# Mutations at the Interface Between a Three-Dimensional Minibinder and uL5

The target is the bacterial large ribosomal subunit protein uL5.

Target sequence: MARLKEFFKNTVSPELQKKLNLSNVMQIPEIKKVVLNIGVGNASTDKKIVQTALDHLSRIAGQKAVVTKARKSIAGFKIRDGWPLGVKVTLRKNCMYEFLDRVINITLPRVRDFRGVDVNGFDRRGNFNFSFKELVFPELDLDELDPNVSGMNVTIVTSARTDLHAYELLKAFSFPFRGVLKQQSTGESA

Starting binder sequence: GGEPFSEEELAIILQYLFQQMRNKKSYKEYLKELTTPEEQKQFKKNMKAVFQIENLDGKLTQQAQQMGASDDEIKDFKEYMKKLKEEIEKQ

A model of the two together, with the target as the first chain:
Amino acid sequence: MARLKEFFKNTVSPELQKKLNLSNVMQIPEIKKVVLNIGVGNASTDKKIVQTALDHLSRIAGQKAVVTKARKSIAGFKIRDGWPLGVKVTLRKNCMYEFLDRVINITLPRVRDFRGVDVNGFDRRGNFNFSFKELVFPELDLDELDPNVSGMNVTIVTSARTDLHAYELLKAFSFPFRGVLKQQSTGESA
Amino acid sequence: GGEPFSEEELAIILQYLFQQMRNKKSYKEYLKELTTPEEQKQFKKNMKAVFQIENLDGKLTQQAQQMGASDDEIKDFKEYMKKLKEEIEKQ
């Protein structure tokens, strides 16, 4: 069993129930999946770049990634039906927690000039988005990095229904946020 | 729900637009590359859909940062998009 999965069951889940005043254990937010995506952009027609992105993402994730393809032509943006757009992998269960453990404790602290992850990544539906500018992961050697394969988007999908509950969930896993989650205006200024 | 583009599609669209900002591509130049009136009509529709995206300003910033843009280039990208919007609404 992954360390963070056990940590959630034994420590985070009870703490969240108390902190968020949840009367039912089914209400306790949990991390459902983590989706990783590397876009290939204008390099989509170069099979070497797509294969490089696929290899890098599969090694970072610890499981096989898949190529994402356009499902329609989008006029004016040089996207044709069936063209590769990027590579994606969805992590669940133990693989998800193992990845999060590496990101929180190894990868994020090693980011150049790291001052925390911005809290603006919440989408009001209980999900959190952030990105890496460079693929500087322990799974990759520095000489393998390709300037055409840079950046990775990370989406953490949770069962939380609010940004607050998702924020407290991730904070309980020691996710290194920068700043404080802002409250939305309730219309007092309008 | 009801978004006109997937997350992956939008990322590619914004990446392409940022590259064209660096090339200083005008709206007229986009239209010249499209061979039929139907393609031009669809491009205009697609751009209008882009302009309606929730938190577009933040998404422009995020995309430019992922492409290594300086703060000045991020400002240029936002101005470029504003200029395109004005051209499309005018014509």

Every structure, contact and change in affinity described here comes from computational models, and none has yet been checked by experiment.

## Helix 1 beside L85 and K88

It is E8K that is being evaluated, and the resulting binder is predicted to be looser on the target than the starting design, which is the first current lead. Position 8 lies on the binder's helix 1. There E8 rests against the target's L85 and forms a salt bridge with the target's K88. The K8 variant has no reliably modelled pose, so its own contacts cannot be read. A likely reason for the loss is charge: lysine puts a positive group where a negative one had faced K88. The starting design remains the current lead.

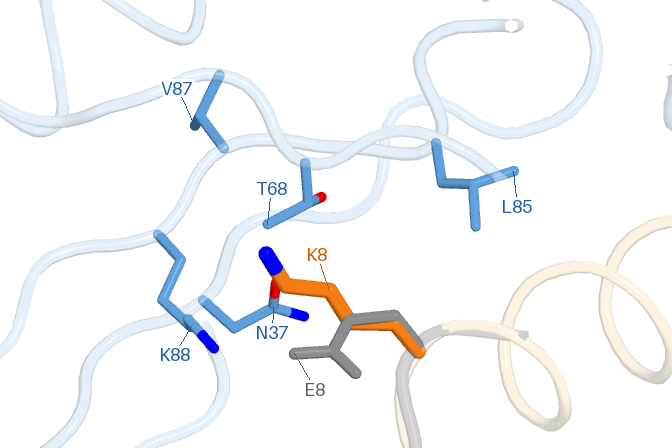
E8K, with the variant laid onto the earlier design's pose: the old side chain is gray, the new one orange, and the target's residues, including L85 and K88, are blue. Each close-up shows one of several predicted models, with close polar atoms joined by dashes; some don't hold up in repeat predictions, and the text doesn't count them.

It is through I12V that the binder is modified next, and its predicted affinity for the target rises by a large margin. Position 12 is one turn further along helix 1. Both I12 and V12 pack against the target's G41, I79 and L85, so the nonpolar contact survives the loss of one carbon. Elsewhere, the binder's Q66 now packs on the target's G151. Valine's smaller size may suit this spot, but the contacts do not account for so large a gain. The I12V variant becomes the current lead.

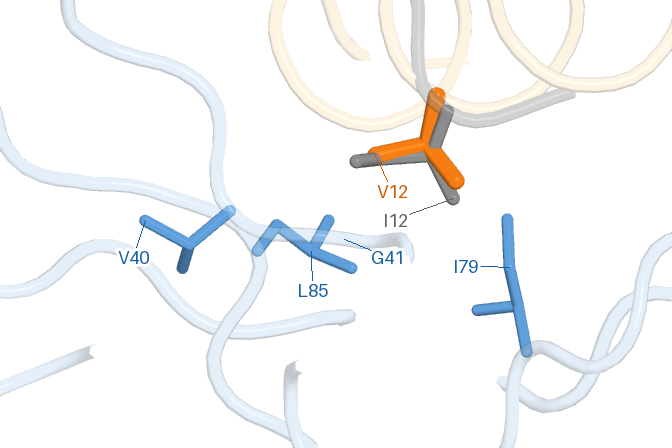
I12V, drawn with target residues V40, G41, I79 and L85.

## Helix 4 near G151, and the outer side of helix 2

The grip of the T35L, Q66A variant on the target is predicted to neither tighten nor loosen. T35 sits in a binder loop with no steady contact to the target, and L35 finds none either. Q66, on helix 4, packs on the target's G151 and hydrogen-bonds to its N153. A66 gives up the bond to N153 but still packs on G151, while its backbone hydrogen-bonds to S131 and to the backbone of G151. These backbone contacts may offset the lost side-chain bond. The current lead is unchanged.

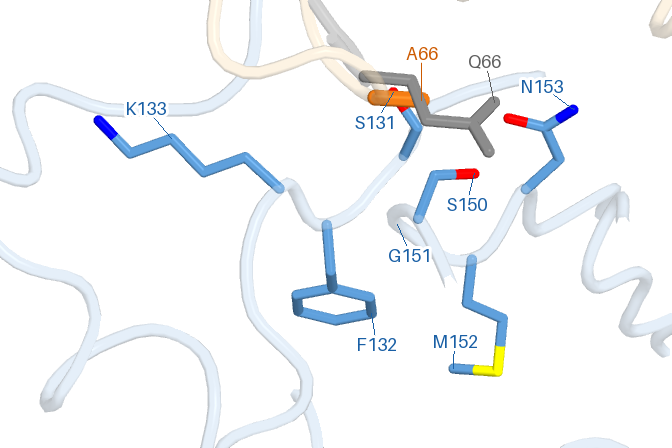
Q66A, drawn with target residues that include S131, G151 and N153.

It is Y30M that is being evaluated, and the resulting binder is predicted to be looser on the target than the current lead. Position 30 is on the binder's helix 2, away from the target: neither Y30 nor M30 makes a steady contact with it. The interface contacts therefore do not explain the loss. An effect inside the binder itself is possible, but nothing here shows one. Y30 stays in the current lead.

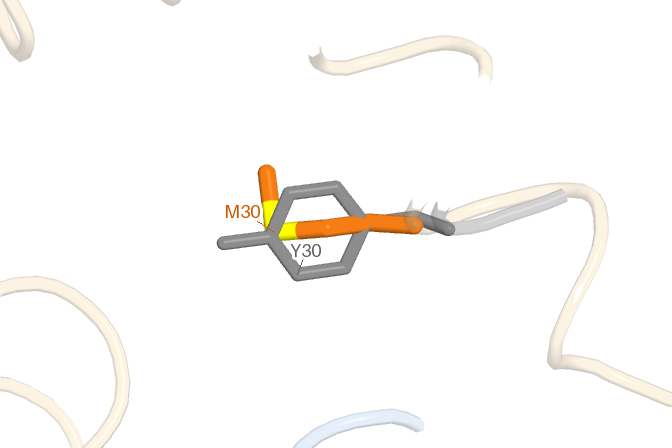
Y30M, where no target residue is close enough to be drawn.

## Helix 1 beside R71, and the neighbouring contacts

It is through E9D that the binder is modified, and its predicted affinity for the target falls sharply. In the current lead, E9 on helix 1 does several things at once. It forms a salt bridge with the target's R71, hydrogen-bonds to that residue's backbone, and packs on the target's I74 and L85. Aspartate has the same charge on a shorter side chain, and the model settles on no dependable pose for it. The likely inference is that charge alone is not enough here and that glutamate's length matters too. The mutation is not carried forward.

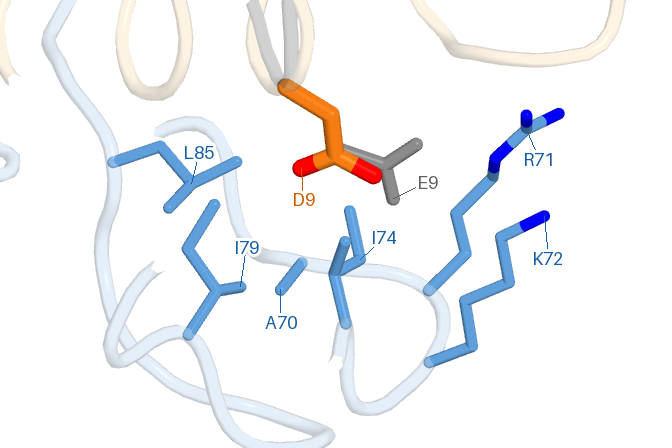
E9D, with the variant laid onto the earlier design's pose, drawn with target residues that include R71, I74 and L85.

The grip of the Q66M variant on the target is predicted to stay as it is. On helix 4, Q66 packs on the target's G151 and hydrogen-bonds to N153. M66 loses that hydrogen bond and packs instead on the target's S131 and N153. A polar contact has been exchanged for a nonpolar one, apparently at no net cost, which fits the level result seen when alanine stood here alongside T35L. The current lead keeps Q66.

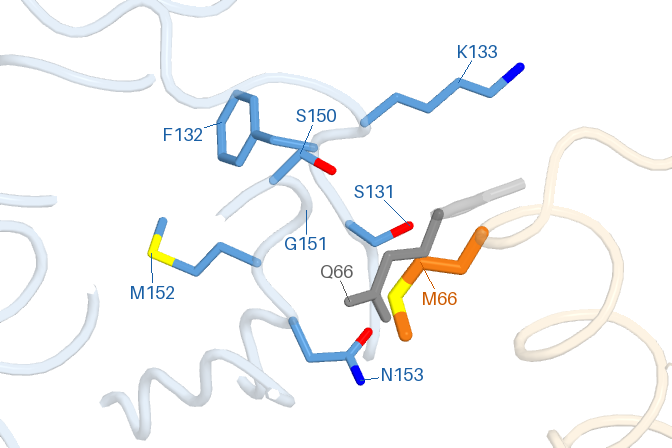
Q66M, drawn with target residues that include S131, G151 and N153.

It is E8W that is being evaluated, and the resulting binder is predicted to be looser on the target than the current lead. E8 now packs on the target's T68 as well as L85, and keeps its salt bridge with K88. The large aromatic W8 still covers T68 and L85 and also packs on K88, but it carries no charge to pair with that lysine. More surface contact does not seem to make up for the missing salt bridge. E8 is retained.

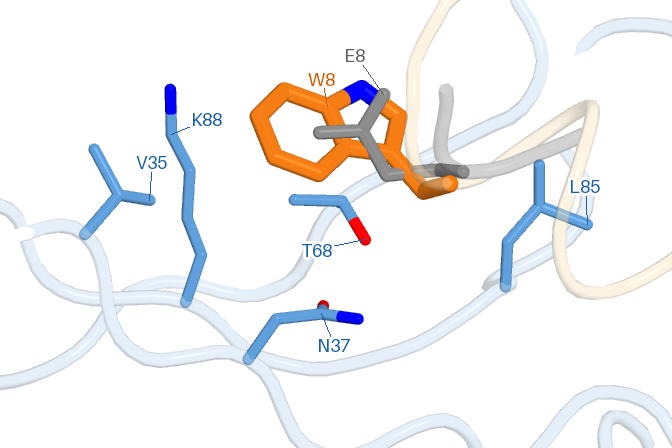
E8W, drawn with target residues V35, N37, T68, L85 and K88.

It is through G58M and Q66A together that the binder is modified, and its predicted affinity for the target rises. G58, on helix 4, has no steady contact with the target, whereas M58 packs on the target's G121 and N129. A66 keeps only loose contact around G151 and N153, without the hydrogen bond Q66 had made. Elsewhere, the binder's N55 gains a hydrogen bond to the backbone of the target's D123. The new nonpolar contact from M58 is a plausible source of the gain, especially as Q66A came out level when paired with T35L. Still, neither mutation is tested alone, so the credit belongs to the pair. Both are carried forward in the new current lead.

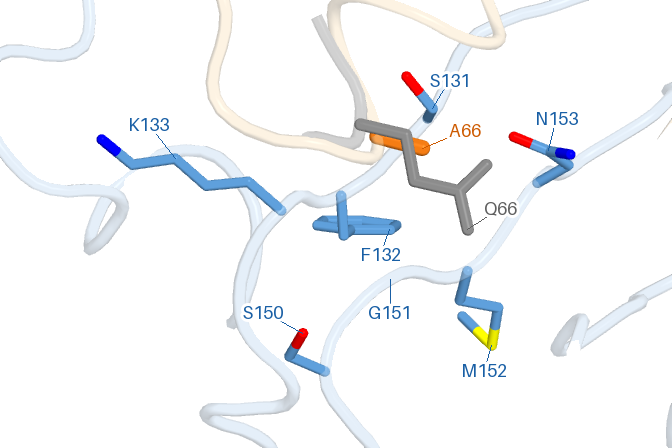
Q66A, from the G58M, Q66A variant, drawn with target residues that include S131, G151 and N153.

The grip of the L34F variant on the target is predicted to loosen. L34, in a binder loop, touches the target's G76 only lightly, and the larger F34 packs on it more fully. That local gain comes with losses nearby: the binder's Y16 no longer packs on the target's K78, nor N46 on its I74. The bulkier ring may disturb these neighbours, which would fit the result. L34 stays in the current lead.

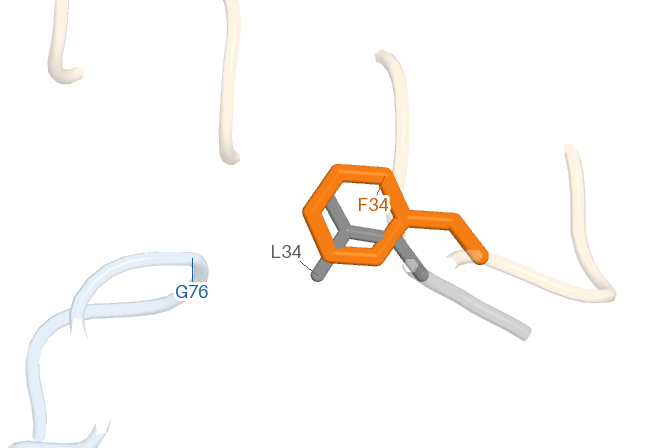
L34F, drawn with target residue G76.

It is Q15M and E33D that are being evaluated, and the resulting binder is predicted to hold the target as tightly as the current lead does. Q15, on helix 1, lies loosely near the target's G39, G41 and N42, while M15 packs on G39. E33, on helix 2, sits loosely near the target's K78, and the shorter D33 has no steady contact. On helix 4, Q63 gains a hydrogen bond to the target's N153, and A66 both packs on G151 and bonds to it backbone to backbone. These extra contacts bring no predicted benefit, and the contacts do not show why. Neither mutation is kept.

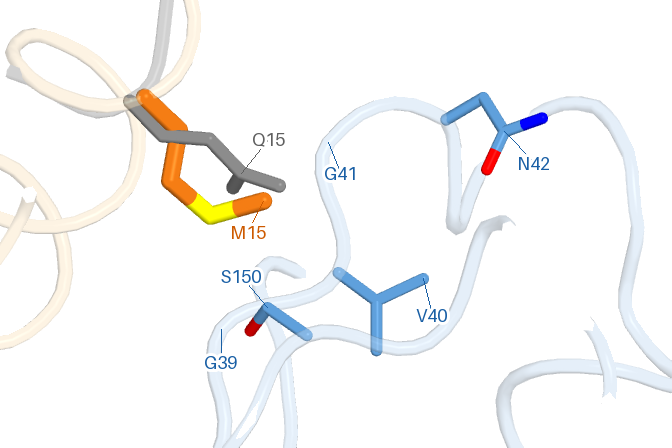
Q15M, drawn with target residues that include G39, G41 and N42.

It is through E9R that the binder is modified, and its predicted affinity for the target falls sharply. E9 is still the residue that holds the target's R71 by a salt bridge and a hydrogen bond to its backbone, while packing on I74 and L85. R9 reverses the charge, and no trustworthy pose emerges for it. Two positive side chains would be expected to repel each other here, which is a sufficient reason for a loss. E9 is retained.

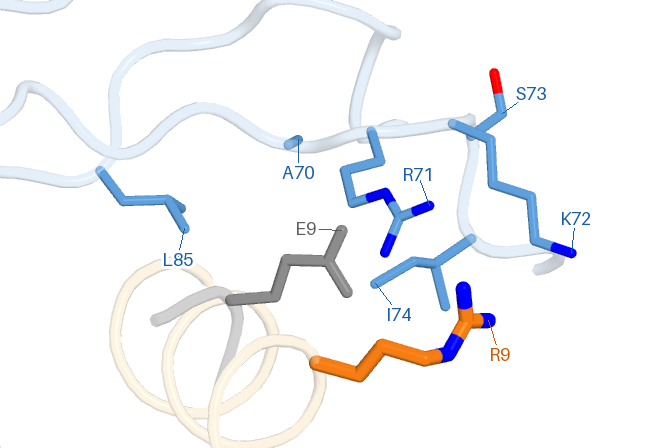
E9R, drawn with target residues that include R71, I74 and L85.

The grip of the E9L variant on the target is predicted to loosen greatly. This time the new residue is well placed in the model: L9 packs on the target's I74 and L85, just as E9 does. What it lacks is any polar link to R71. Other contacts go as well, namely the backbone hydrogen bond from the binder's P4 to the target's K72, the packing of F5 on I74, and that of E8 on L85. N46 gains packing on F77. Nonpolar contact alone apparently cannot replace glutamate's charge at this position. The current lead is unchanged.

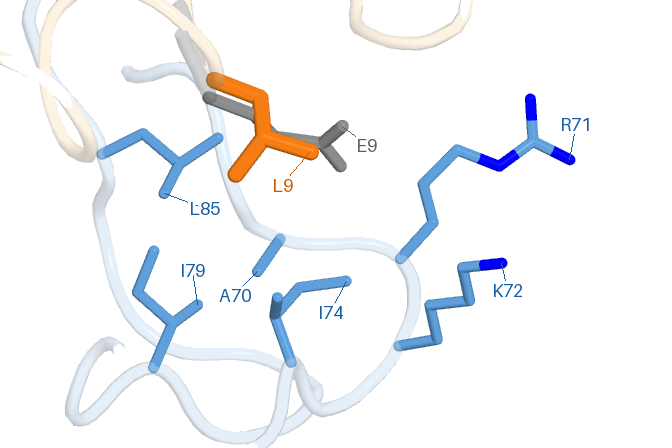
E9L, drawn with target residues that include R71, I74 and L85.

It is S6D that is being evaluated, and the resulting binder is predicted to be looser on the target than the current lead. S6, in the loop before helix 1, only grazes the target's R71. D6 forms a salt bridge with it, yet E9 then loses both its salt bridge and its hydrogen bond to the same arginine, and N46 no longer packs on I74. The new acid seems to compete with E9 for R71 instead of adding to its hold. S6 remains.

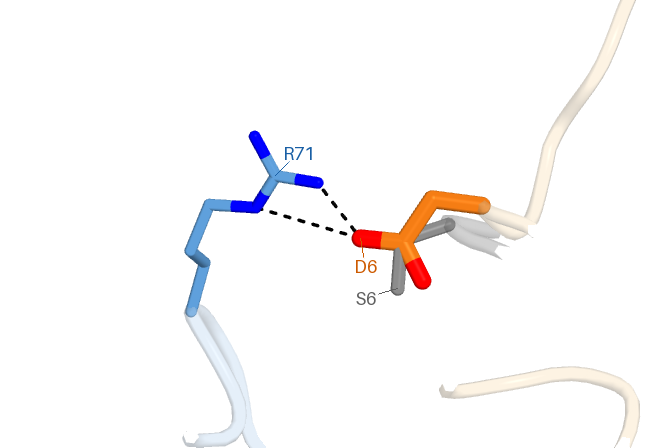
S6D, drawn with target residue R71.

It is through I13F and G68Q that the binder is modified, and its predicted affinity for the target falls sharply. I13, on helix 1, packs on the target's I74 and F77. G68, in a loop at the far end of the binder, lies loosely near the target's K133. Neither F13 nor Q68 can be placed with confidence. The larger phenylalanine may fit poorly between I74 and F77, but the two mutations come together and the loss cannot be assigned to either. Both are set aside.

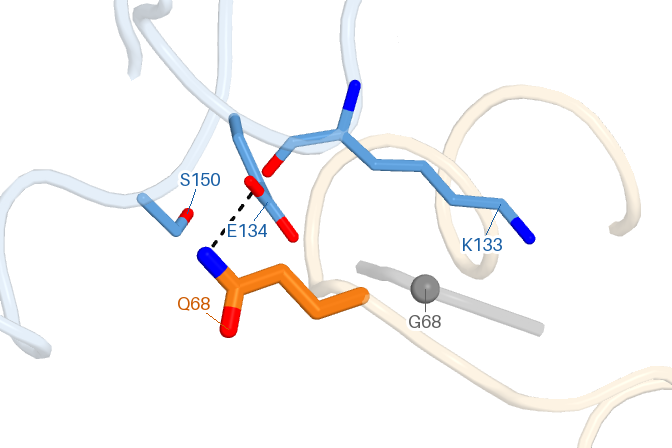
G68Q, from the I13F, G68Q variant, drawn with target residues K133, E134 and S150.

## Helix 4 beside N129 and F130, and the outlying positions

The grip of the Q62V variant on the target is predicted to tighten. On helix 4, the side chain of Q62 hydrogen-bonds to the backbone of the target's N129 and packs on that residue, while its own backbone bonds to S131. V62 gives up the side-chain bond, keeps the backbone one, and packs on both N129 and F130. Nearby, Q63 gains a hydrogen bond to N153, and A66 packs on G151 and bonds to its backbone. Those nearby gains also appear with Q15M and E33D, without benefit, so the nonpolar contact with F130 is the more likely source of the improvement. Q62V is carried forward, giving a new current lead.

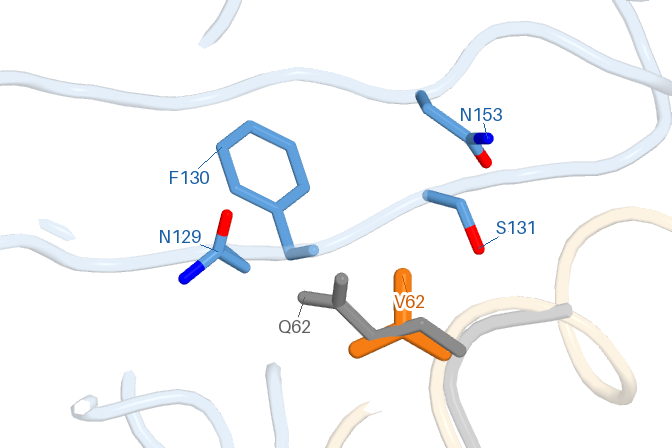
Q62V, drawn with target residues N129, F130, S131 and N153.

It is S6E and E8V that are being evaluated, and the resulting binder is predicted to be as tight on the target as the current lead. V8 loses the salt bridge with the target's K88 but packs widely, on N37, T68, L85, G86 and K88. E6 forms a salt bridge with K88, and so does the binder's E7. Against this, P4 loses its backbone bond to K72, E9 its bond to the backbone of R71, and I13 its packing on I74. Negative charge supplied by E6 and E7 may make up for the missing E8, though the pair cannot be separated. The current lead stands.

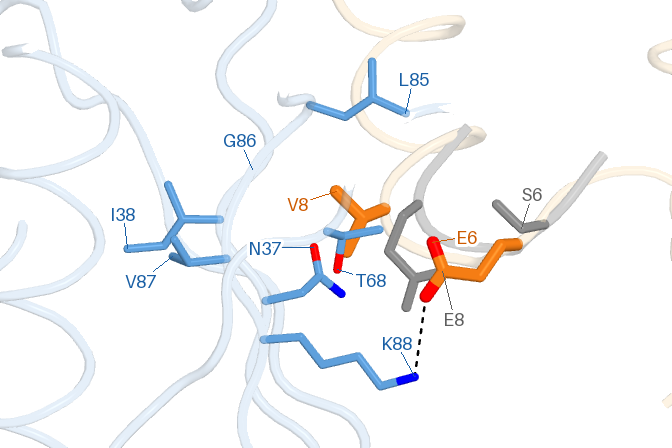
S6E and E8V, drawn with target residues that include N37, T68, L85 and K88.

It is through Q42S that the binder is modified, and its predicted affinity for the target holds steady. Q42, on helix 3, packs on the target's A75, and the smaller S42 only skims it. The contact appears to contribute little. Q42 stays in the current lead.

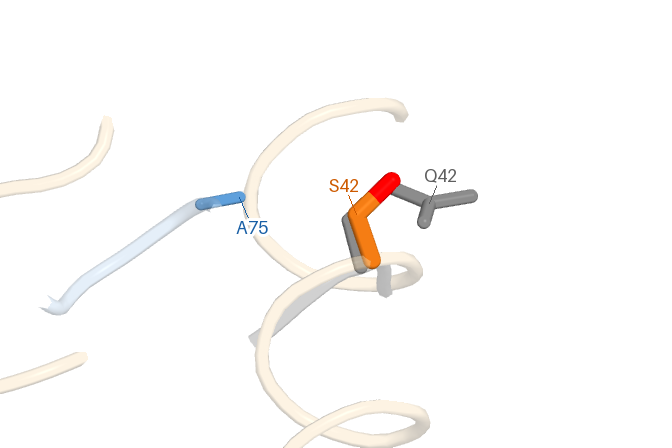
Q42S, drawn with target residue A75.

The grip of the K45E variant on the target is predicted to be unchanged. Position 45, also on helix 3, has no steady contact with the target as either lysine or glutamate, so even a reversal of charge has little to act on. A66 no longer packs on G151, with no visible penalty. The mutation is not adopted.

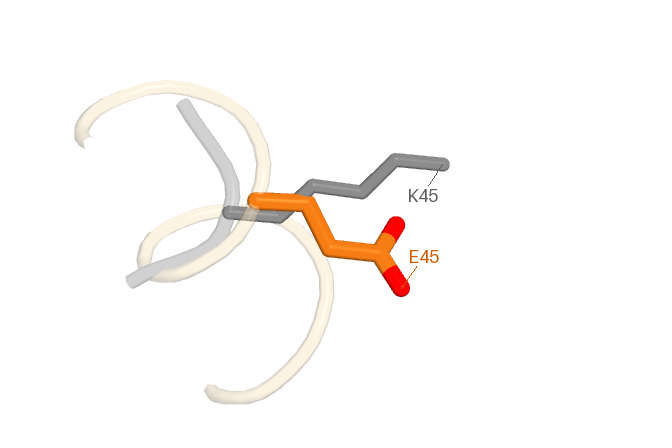
K45E, where no target residue is close enough to be drawn.

## The assembled interface

The best design overall is the lead established with Q62V. It carries I12V, G58M, Q62V and Q66A, and is predicted to bind the target far more tightly than the starting design.

Final binder sequence: GGEPFSEEELAVILQYLFQQMRNKKSYKEYLKELTTPEEQKQFKKNMKAVFQIENLDMKLTVQAQAMGASDDEIKDFKEYMKKLKEEIEKQ

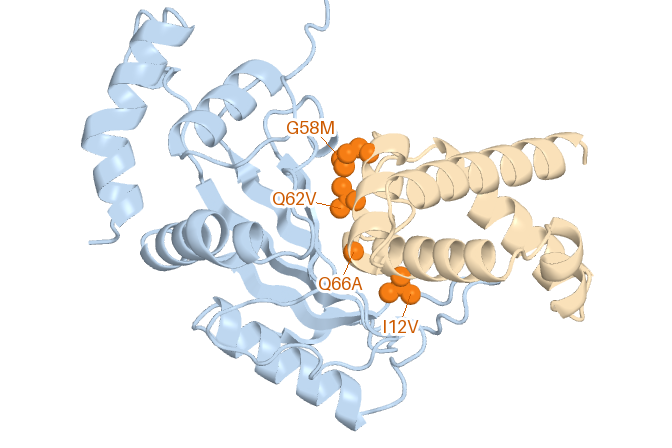
The whole final complex, with the target in pale blue, the binder in pale orange, and the side chains that differ from the start as orange spheres.

## What uL5 wants from a binder

The predictions favor a binder whose helix 1 combines acidic and nonpolar side chains. Position 9 is the most demanding: glutamate meets the target's R71 while packing on I74 and L85, and a shorter acid, a reversed charge and a nonpolar side chain are all predicted to cost a great deal. Position 8 favors an acid facing K88. Lysine and tryptophan both weaken the predicted grip, and valine holds level only alongside S6E. A second acid aimed at R71 from position 6 is best avoided, since S6D appears to draw the arginine away from E9.

Between these polar contacts, the target offers nonpolar surface. Valine is favored over isoleucine at position 12, against G41, I79 and L85. At position 13, isoleucine packs on I74 and F77, and phenylalanine is a doubtful replacement, having been tried only with G68Q. Leucine is preferred to phenylalanine at position 34. In the final model, F5, Y16, L17, F43 and M47 also cover the I74 to K78 stretch, but none of them has been varied.

On helix 4, the predictions favor valine at position 62, against N129 and F130, and probably methionine at 58, although that mutation came with Q66A. Position 66 is tolerant, with glutamine, methionine and alanine giving similar results, the last only in company. Positions 42 and 45 also tolerate change, as do 15 and 33 when changed together. Lack of contact does not guarantee freedom, however: Y30 touches nothing on the target, yet replacing it with methionine is predicted to weaken binding.